# Mutating a nanobody against an excisionase-family DNA-binding protein

A surface that mixes charged and nonpolar side chains poses two problems at once: a binder must displace water from the nonpolar groups while leaving the charges paired or solvated. The site studied here, on an excisionase-family DNA binding domain-containing protein from Flavobacteriaceae, was of this kind, with lysines, arginine and aspartate among aliphatic and aromatic residues. All structures and binding effects were computed rather than measured, and they may be mistaken.

Target sequence: MEEKDLIRACIKAQAIYDANNTCLSVAECAKWLGVHNDTVLRRLQDSKIKGTLIGRVWSIPKIQFLDKIMKDWK

Starting nanobody (VHH): QVQLVESGGGLVQSGDSLRLSCTASGRTISSLFMGWYRQAPGKRRELVADIGPDGDTTYADSVKGRFTISRDNTKDTVYLQMNSLKPEDTAVYYCNAFDQSTGEEYWGKGTQVTVSS

Structure prediction before any mutation:
């Protein structure tokens, strides 16, 4: 295994770890996904985006979009 | 590029049946949530039915027992069987696809369904 392959694997693992420890607001999620806030809200309401409403603020775990994380990383 | 193309709309009489089809190109639908939305003039777009990659279905209360959503992953096609149509069902029907793991969403251009009394 070449050193560059090991370095890439470590960087990839860090990206997954960071995503697993990150929750997004509606606005942050919309910006990251490249969609309007209303799209994120609709998908929260129909449970196709997983989130928790804490008080008046949505908390959206970033890790659910794993395939986007992998595509963006490359 | 991903495209959704609806077909099967038209003008029918109250009590008739129609079957809508939506065929995806540019990707397979096996991992996607597929759904039908409708928008009547002057009204907001509303969910009619959706079907998950695991086959679980959800229906709007106004169409339960009359409409059936199904998917054929081998043809990358989703269907909406609409029975016992009412004038209130008159709308443009839109196909929707959502990838839960990337957040990607696709819409068709819509097909008109008109139900006369």
């Amino acid at each position: 295994m070449e050193e560059k392959d090991l370095i890439r694997a470590c960087i990839k693992a860090q990206a997954i770890y960071d995503a697993n420890n990150t929750c997004l607001s509606v606005a942050e999620c919309a910006k990251w996904l490249g969609v309007h806030n209303d799209t994120v809200l609709r998908r929260l309401q129909d449970s196709k985006i997983k989130g928790t409403l804490i008080g008046r603020v949505w908390s959206i775990p970033k890790i659910q979009f794993l395939d986007k994380i992998m595509k963006d990383w490359k | 590029q991903v495209q959704l193309v609806e077909s099967g709309g038209g003008l029918v009489q109250s009590g008739d049946s129609l079957r809508l089809s939506c065929t995806a190109s540019g990707r397979t639908i096996s991992s996607l949530f597929m759904g039908w939305y409708r928008q009547a003039p002057g009204k907001r777009r509303e969910l009619v039915a959706d079907i998950g990659p695991d086959g679980d279905t959800t229906y709007a209360d106004s169409v339960k027992g009359r409409f059936t959503i199904s998917r054929d992953n081998t043809k990358d096609t989703v269907y909406l069987q609409m029975n016992s149509l009412k004038p209130e069902d008159t709308a443009v029907y839109y196909c929707n696809a959502f990838d839960q793991s990337t957040g990607e969403e696709y819409w068709g251009k819509g097909t008109q369904v008109t139900v006369s009394s």

Numbering is sequential along each chain and follows no antibody scheme. In the starting model, the binder met target Lys48 with residues from all three complementarity-determining regions (CDRs), while framework Tyr37 hydrogen-bonded to target Arg43. CDR3 supplied most of the remaining interface. Each step mutated the incumbent, the best design up to that point, and was compared with it.

## Step 1: D50R + G103F

Binder Asp50, in CDR2, formed a salt bridge with target Lys48, and Gly103, in CDR3, grazed target Leu33 and Phe65. According to the structural model, D50R + G103F greatly decreased binding. No reliable bound arrangement emerged, and the starting design was kept. Arginine probably repelled the lysine, although its effect could not be separated from that of the new ring.

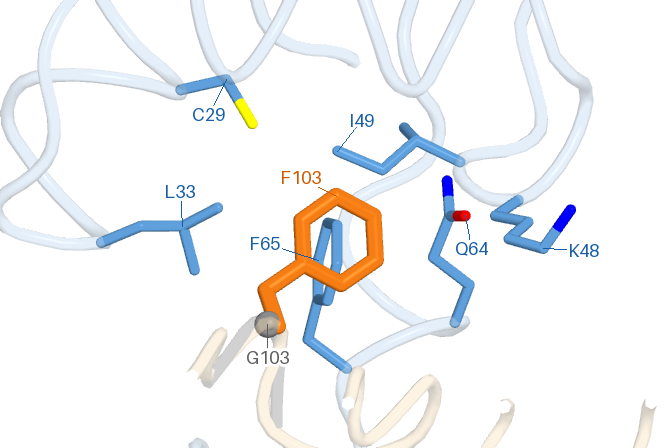
G103F, laid onto the earlier design's pose, is shown near target Leu33, Ile49 and Phe65, with the old residue gray, the new side chain orange and target residues blue. In every panel, a dashed line is a polar contact in that particular model; the text counts only contacts that most of the models share.

## Step 2: F33W

Binder Phe33, in CDR1, rested against target Lys48. For this binder, F33W was predicted to help binding, and the variant became the incumbent. Tryptophan contacted the same lysine. Its larger, electron-rich ring may have covered the lysine's hydrocarbon chain or engaged its charge better, but no new partner explained the gain.

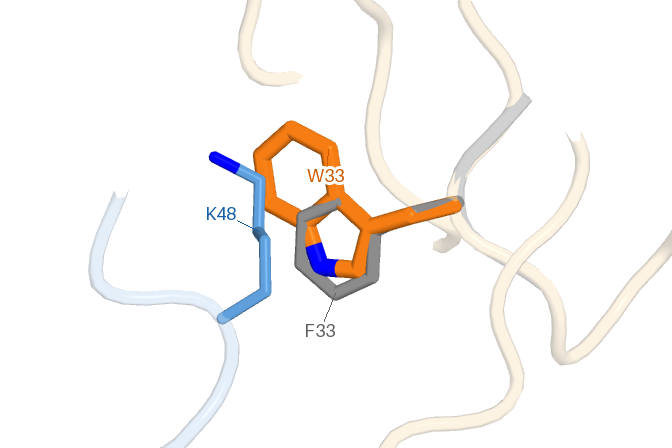
F33W is shown beside target Lys48.

## Step 3: W33F + D50R

Binder Trp33 and Asp50 both engaged target Lys48, one by packing and the other by charge. Mutated by W33F + D50R, the binder was expected to bind much less strongly. It could not be placed with confidence, and Trp33 was retained. The variant gave up the previous gain and also, presumably, turned an attraction to the lysine into repulsion.

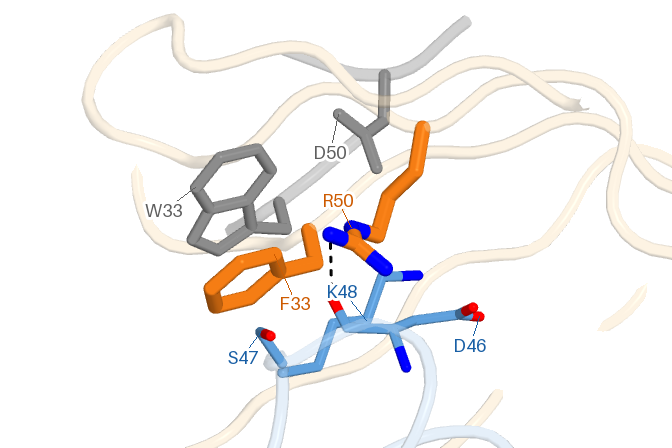
W33F + D50R is shown with target Asp46, Ser47 and Lys48.

## Step 4: D50R + G103F

This pair was tried again with Trp33 present, replacing the binder aspartate paired with target Lys48 and the glycine near target Leu33 and Phe65. The predicted effect of D50R + G103F was strongly unfavorable. The complex was poorly defined, and the incumbent stood. Tryptophan evidently could not compensate for the pair.

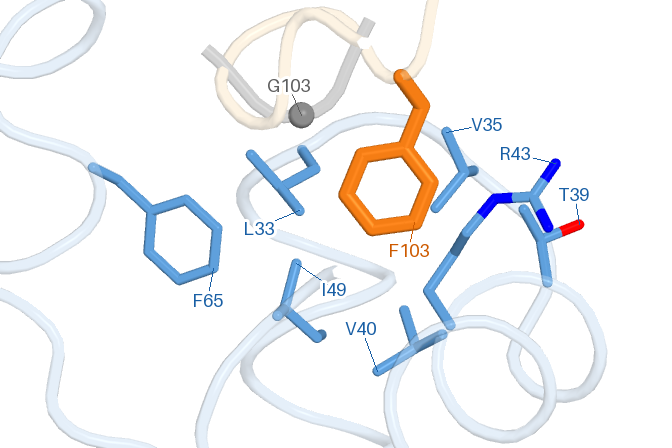
G103F is shown among target Leu33, Val35, Val40, Ile49 and Phe65.

## Step 5: G103F

Binder Gly103, which made only glancing contact with target Leu33 and Phe65, was mutated alone. With G103F, modelled binding got much worse. No dependable pose was found, and the mutation was dropped. Nonpolar neighbors would ordinarily suit phenylalanine, so the difficulty may have lain in the loop: with its other residues unchanged, it perhaps needed glycine's flexibility or could not orient the ring.

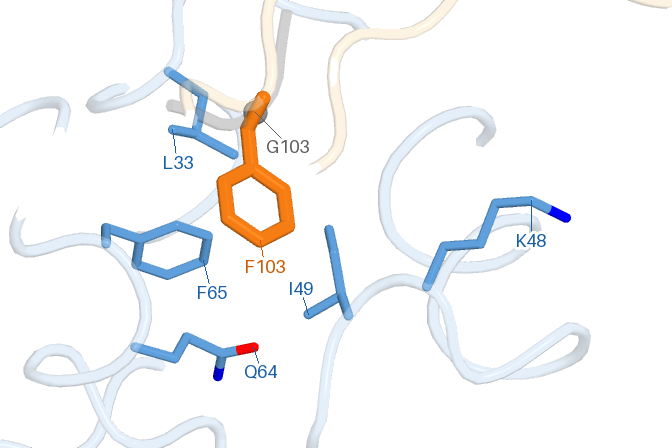
G103F is shown with target Leu33, Lys48, Ile49, Gln64 and Phe65.

## Step 6: N96Y + F98H

In the binder's CDR3, Asn96 hydrogen-bonded to target Arg43, and Phe98 lay against target Arg43, Lys48 and Ile49. For the binder carrying N96Y + F98H, computed association was heavily disfavored relative to the incumbent. Its position on the target was unresolved. Tyrosine may have crowded the arginine, and histidine offered a smaller, more polar packing surface, but neither effect was isolated.

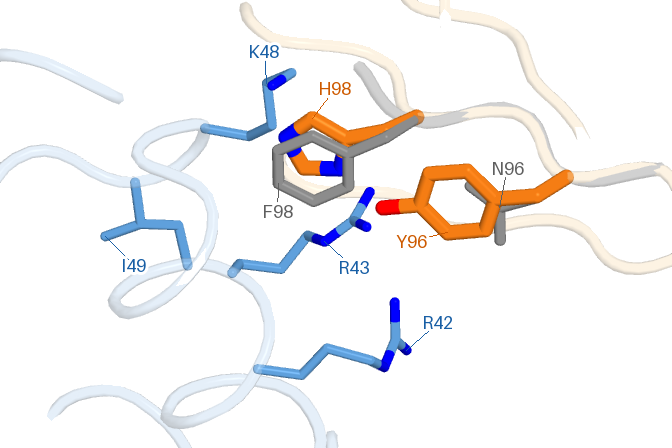
N96Y + F98H is laid onto the earlier design's pose beside target Arg42, Arg43, Lys48 and Ile49.

## Step 7: S101D + E105S

Binder Ser101 made main-chain hydrogen bonds with the backbone of target Asp67 and Lys68, and also packed against and hydrogen-bonded to Asp67. Further along CDR3, Glu105 formed salt bridges with target Arg42 and Arg43. According to the model, S101D + E105S sharply decreased binding. No credible complex remained. The pair put an acid beside a target acid and removed one from the arginines, either of which could have been costly.

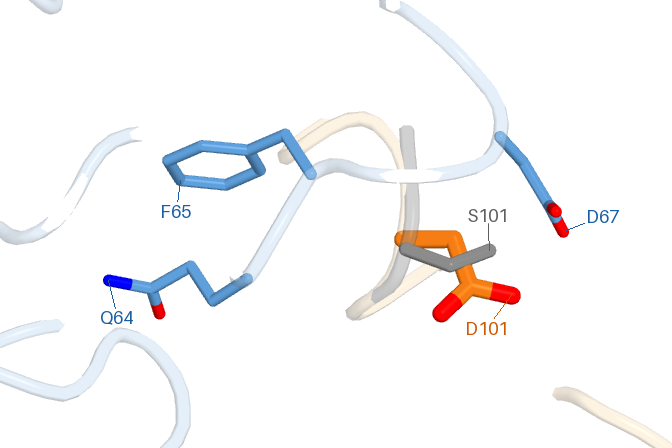
S101D is overlaid on the earlier design's pose near target Gln64, Phe65 and Asp67.

## Step 8: F98Y + S101T

These conservative mutations added a hydroxyl to binder Phe98, which contacted target Arg43, Lys48 and Ile49, and a methyl to Ser101, which adjoined target Asp67. F98Y + S101T was predicted to hinder binding. The loss was less severe than in the preceding step, though the pose was again uncertain. At least one of these positions seemed to have little tolerance for extra atoms.

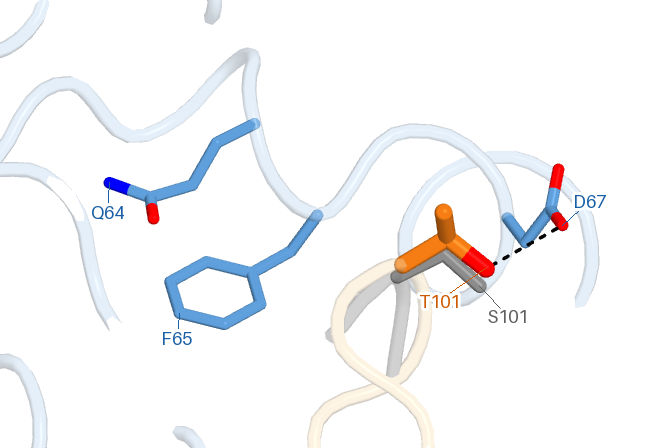
S101T is shown with target Gln64, Phe65 and Asp67.

## Step 9: D50R

Binder Asp50, the salt-bridge partner of target Lys48, was the only residue changed. With D50R, the binder was expected to bind far less strongly. It had no well-defined place on the target. The charge reversal was therefore damaging by itself, probably because it broke the ion pair and brought two positive groups together, and it may have contributed to the losses in steps 1, 3 and 4.

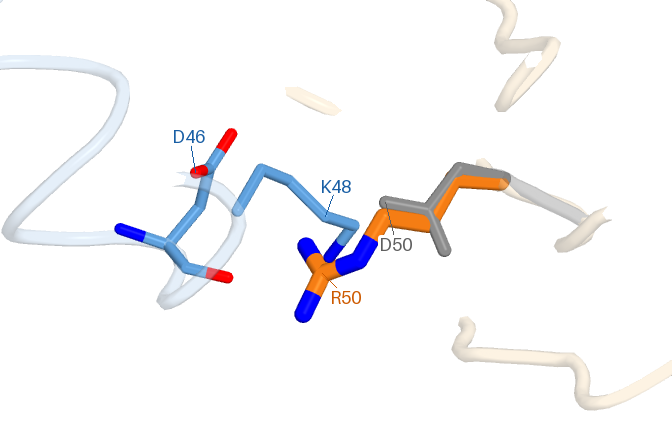
D50R is laid onto the earlier design's pose near target Asp46 and Lys48.

## Step 10: F98S + T102P

Binder Phe98 covered parts of target Arg43, Lys48 and Ile49, while Thr102, also in CDR3, leaned on target Asp67. The computed effect of F98S + T102P was highly unfavorable. No contacts could be assigned reliably. Serine removed the aromatic surface, and proline, which restricts the backbone and lacks an amide hydrogen, may have distorted the loop.

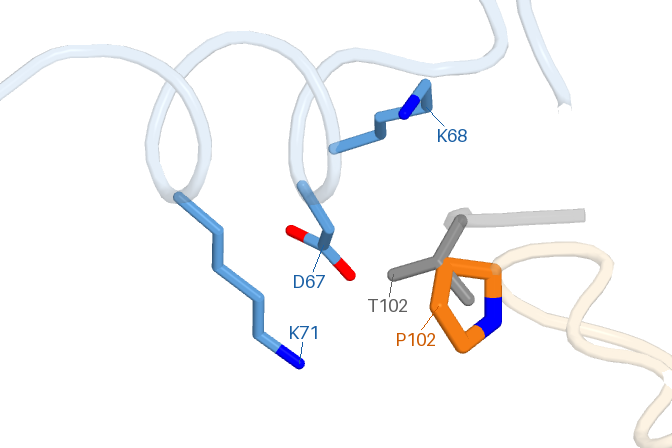
T102P is shown with target Asp67, Lys68 and Lys71.

## Step 11: N96S + S101A

Binder Asn96 and Ser101 made side-chain hydrogen bonds to target Arg43 and Asp67, respectively. When it came to N96S + S101A, predicted binding got worse, and the incumbent was kept.

Binder Ser96 had no persistent contact with the target. Ala101 still packed against target Asp67 and made backbone hydrogen bonds with target Leu66 and Asp67. Main-chain pairing thus survived with a small residue at position 101, and the decline plausibly reflected the loss of one or both side-chain bonds.

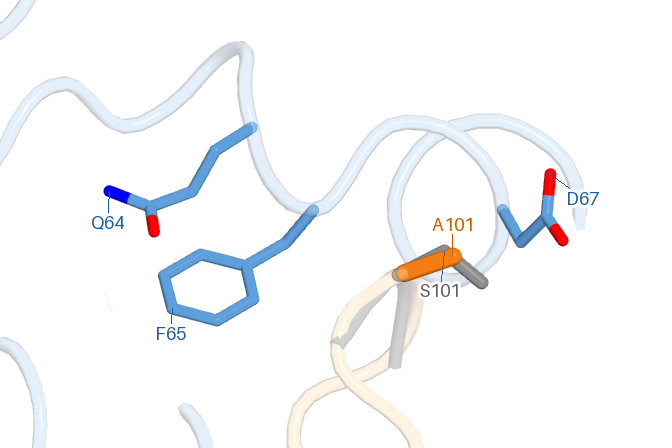
S101A is shown beside target Gln64, Phe65 and Asp67.

## Step 12: D50L + G103H

Binder Asp50 paired with target Lys48, and Gly103 skimmed target Leu33 and Phe65. With D50L + G103H, modelled association was strongly disfavored relative to the incumbent. The binding geometry was indeterminate. Leucine, like arginine, could not supply the salt bridge, but histidine may also have disturbed CDR3, so the cost of merely removing the charge remained unknown.

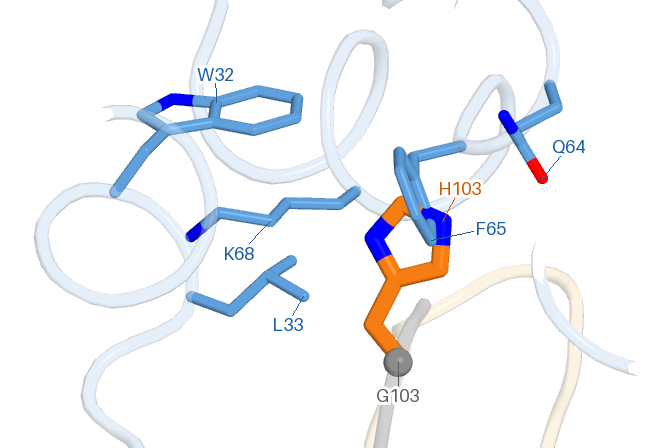
G103H is overlaid on the earlier design's pose near target Trp32, Leu33, Phe65 and Lys68.

## Step 13: F98Q + E105I

Binder Phe98 and Glu105 shared target Arg43 as a partner, the ring also reaching target Lys48 and Ile49 and the acid reaching target Arg42. According to the structural model, F98Q + E105I greatly decreased binding. No trustworthy pose resulted. The likely cause was the loss of aromatic packing, charge pairing or both.

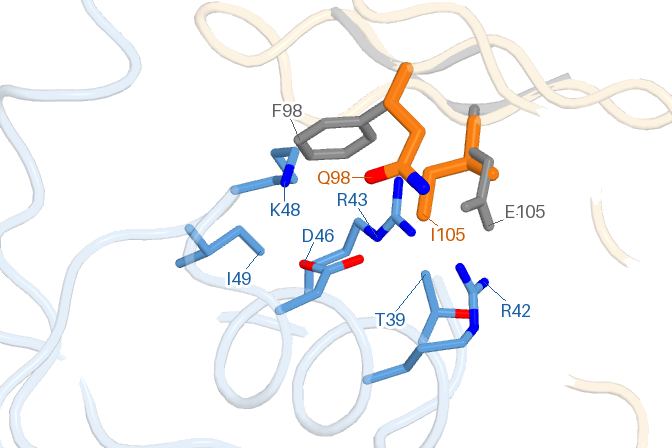
F98Q + E105I is laid onto the earlier design's pose with target Arg42, Arg43, Lys48 and Ile49.

## Step 14: S101K + G103V

Binder Ser101 was hydrogen-bonded to target Asp67 and Lys68, and Gly103 lay at the edge of target Leu33 and Phe65. For this binder, S101K + G103V was predicted to hinder binding severely. The model gave no clear interface. Although lysine could in principle have paired with the aspartate, its length, or the stiffness of branched valine, may have disrupted the backbone pairing.

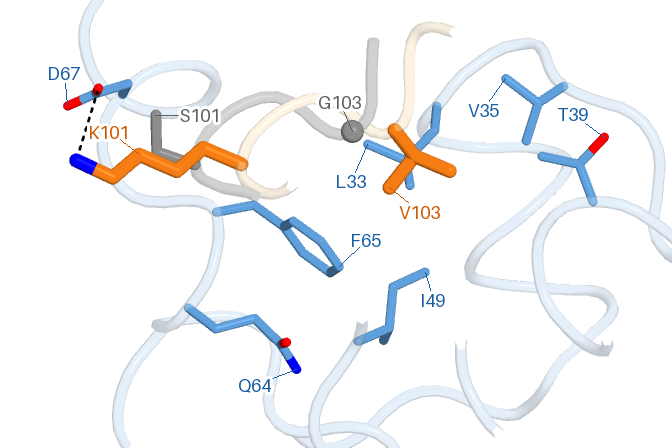
S101K + G103V is shown with target Leu33, Ile49, Phe65 and Asp67.

## Step 15: T102L + G103F

Binder Thr102 rested on target Asp67, and the adjacent Gly103 brushed target Leu33 and Phe65. Mutated by T102L + G103F, the binder was expected to bind more strongly. It became the incumbent, carrying both mutations along with Trp33.

Leu102 kept the contact with target Asp67, while Phe103 settled against target Leu33, Val35, Thr39, Val40, Arg43, Ile49 and Phe65. Binder Gln100 left target Lys48 and hydrogen-bonded to target Gln64, and Ser101 gained a bond to the backbone of target Leu66. Binder Asn96 lost its bond to target Arg43, and binder Asp99 came close to the like-charged target Asp67.

Burial of a largely nonpolar patch probably outweighed these costs. Because this variant differed from that of step 5 only by T102L, the ring's effect depended on its neighbor. Leucine may have favored a loop shape that presented the ring, although its own contacts did not reveal how.

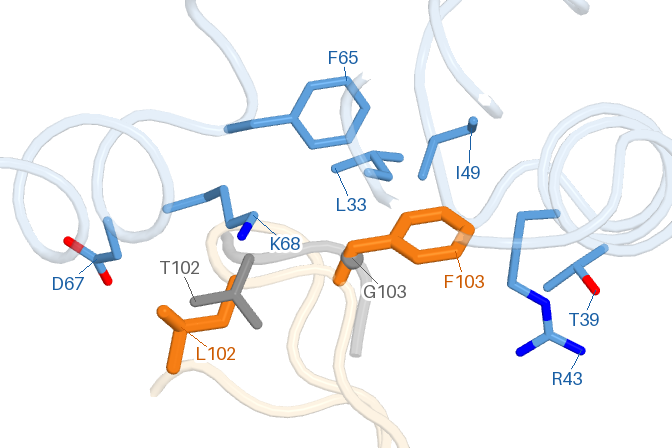
T102L + G103F is shown with target Leu33, Thr39, Arg43, Ile49, Phe65 and Asp67.

## Step 16: F103Y

Binder Phe103 occupied the patch that included target Leu33, Val35, Val40, Ile49 and Phe65. The predicted effect of F103Y was strongly unfavorable. The variant could not be positioned reliably, and phenylalanine stayed. The added hydroxyl probably lacked either room or a hydrogen-bond partner to repay its removal from water.

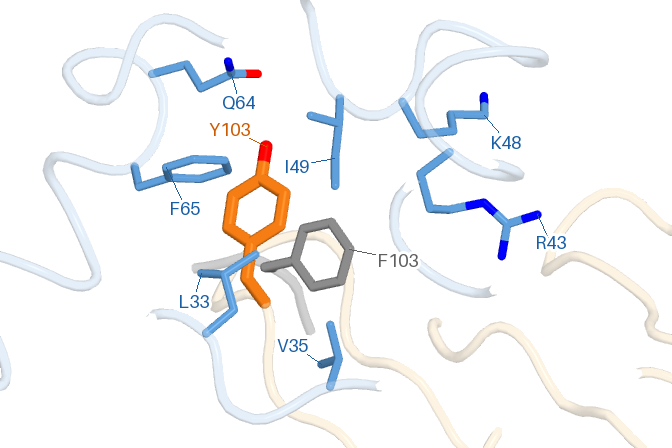
F103Y is shown among target Leu33, Val35, Arg43, Ile49 and Phe65.

## Step 17: W33F + D99S

Binder Trp33 lay against target Lys48, and Asp99, in CDR3, sat near target Asp67. With W33F + D99S, modelled binding got better, and both mutations passed into the new incumbent.

Binder Phe33 retained the lysine contact, and Ser99 had no lasting target partner. Ser101 lost hydrogen bonds to the backbone of target Leu66 and Asp67, though its main-chain pairing with target Asp67 and Lys68 persisted. Relief of repulsion between the aspartates was a plausible explanation, especially as tryptophan had been preferred in step 2, but neither mutation was tested alone in this background.

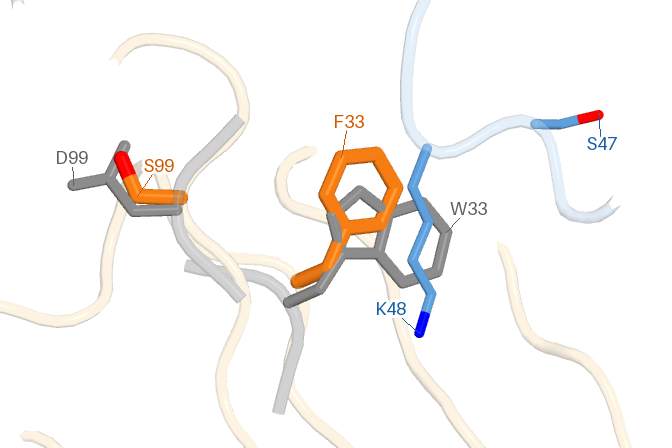
W33F + D99S is shown with target Ser47 and Lys48.

## Step 18: F98E + S101W

Binder Phe98 contacted target Arg43, Lys48 and Ile49, and Ser101 ran alongside target Asp67 and Lys68. For the binder carrying F98E + S101W, computed association was greatly disfavored relative to the incumbent. No convincing complex was obtained. Despite its positive neighbors, glutamate may have been a poor substitute for the ring, and tryptophan was probably too bulky for the serine's place.

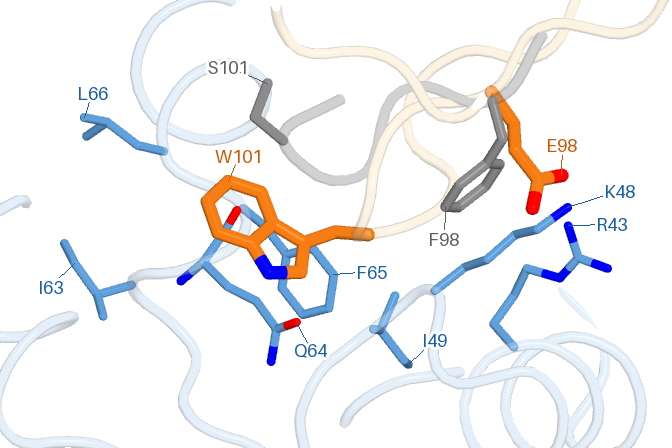
F98E + S101W is overlaid on the earlier design's pose near target Arg43, Lys48, Ile49, Gln64 and Phe65.

## Step 19: L102S + F103G

Binder Leu102 touched target Asp67, and Phe103 covered the patch around target Leu33, Ile49 and Phe65. According to the structural model, L102S + F103G sharply decreased binding, and the incumbent stood.

Both new residues made only marginal contacts, Gly103 with target Leu33, Val35 and Phe65. Binder Tyr37 regained its bond to target Arg43, Gln100 returned from target Gln64 to Lys48, and Ser101 lost its backbone bond with target Lys68. The recovered contacts apparently could not replace the nonpolar burial.

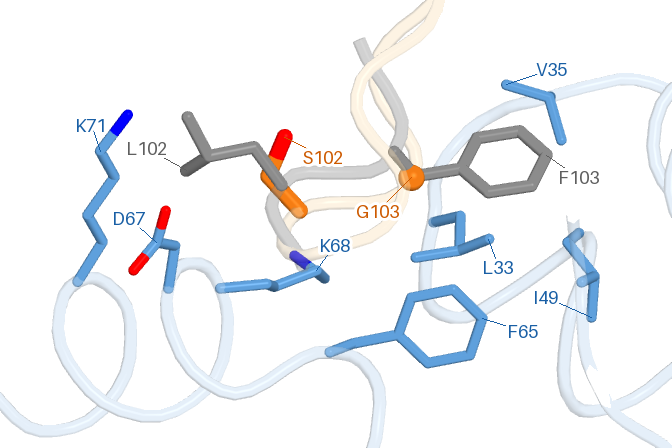
L102S + F103G is shown with target Leu33, Val35, Phe65, Asp67 and Lys68.

## The final design: D99S + T102L + G103F

The best design came from step 17 and was predicted to bind far better than the start, with a confidently modelled interface. Binder position 33 had returned to phenylalanine, leaving all net mutations in CDR3.

Final sequence: QVQLVESGGGLVQSGDSLRLSCTASGRTISSLFMGWYRQAPGKRRELVADIGPDGDTTYADSVKGRFTISRDNTKDTVYLQMNSLKPEDTAVYYCNAFSQSLFEEYWGKGTQVTVSS

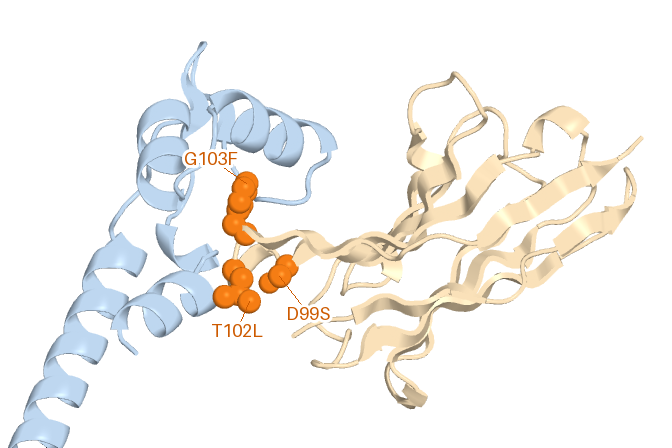
The whole final complex is shown with the target pale blue, the binder pale orange and the side chains from D99S + T102L + G103F as orange spheres.

## What the predictions favored

The predictions favored phenylalanine at binder position 103, buried against the target's nonpolar patch and accompanied by leucine at 102. Around target Lys48, they favored an aspartate at binder position 50, an aromatic ring at 33 and phenylalanine at 98. A small serine at 101 suited the backbone pairing beside target Asp67, although positions 98 and 101 were only ever changed alongside another residue. The final interface also paired binder Gln100 with target Gln64, binder Glu104 with target Lys71 and binder Glu105 with target Arg43, while position 99 was neutral.

The predictions argued against a positive charge at binder position 50, tyrosine at 103, and enlarging 103 while threonine remained at 102. Less directly, they disfavored polar replacements for Phe98, bulk at 101, loss of the acid at 105, and acids near target Asp67. Overall, they favored a binder that covered the nonpolar patch with a suitably presented ring and matched the surrounding basic residues with acids.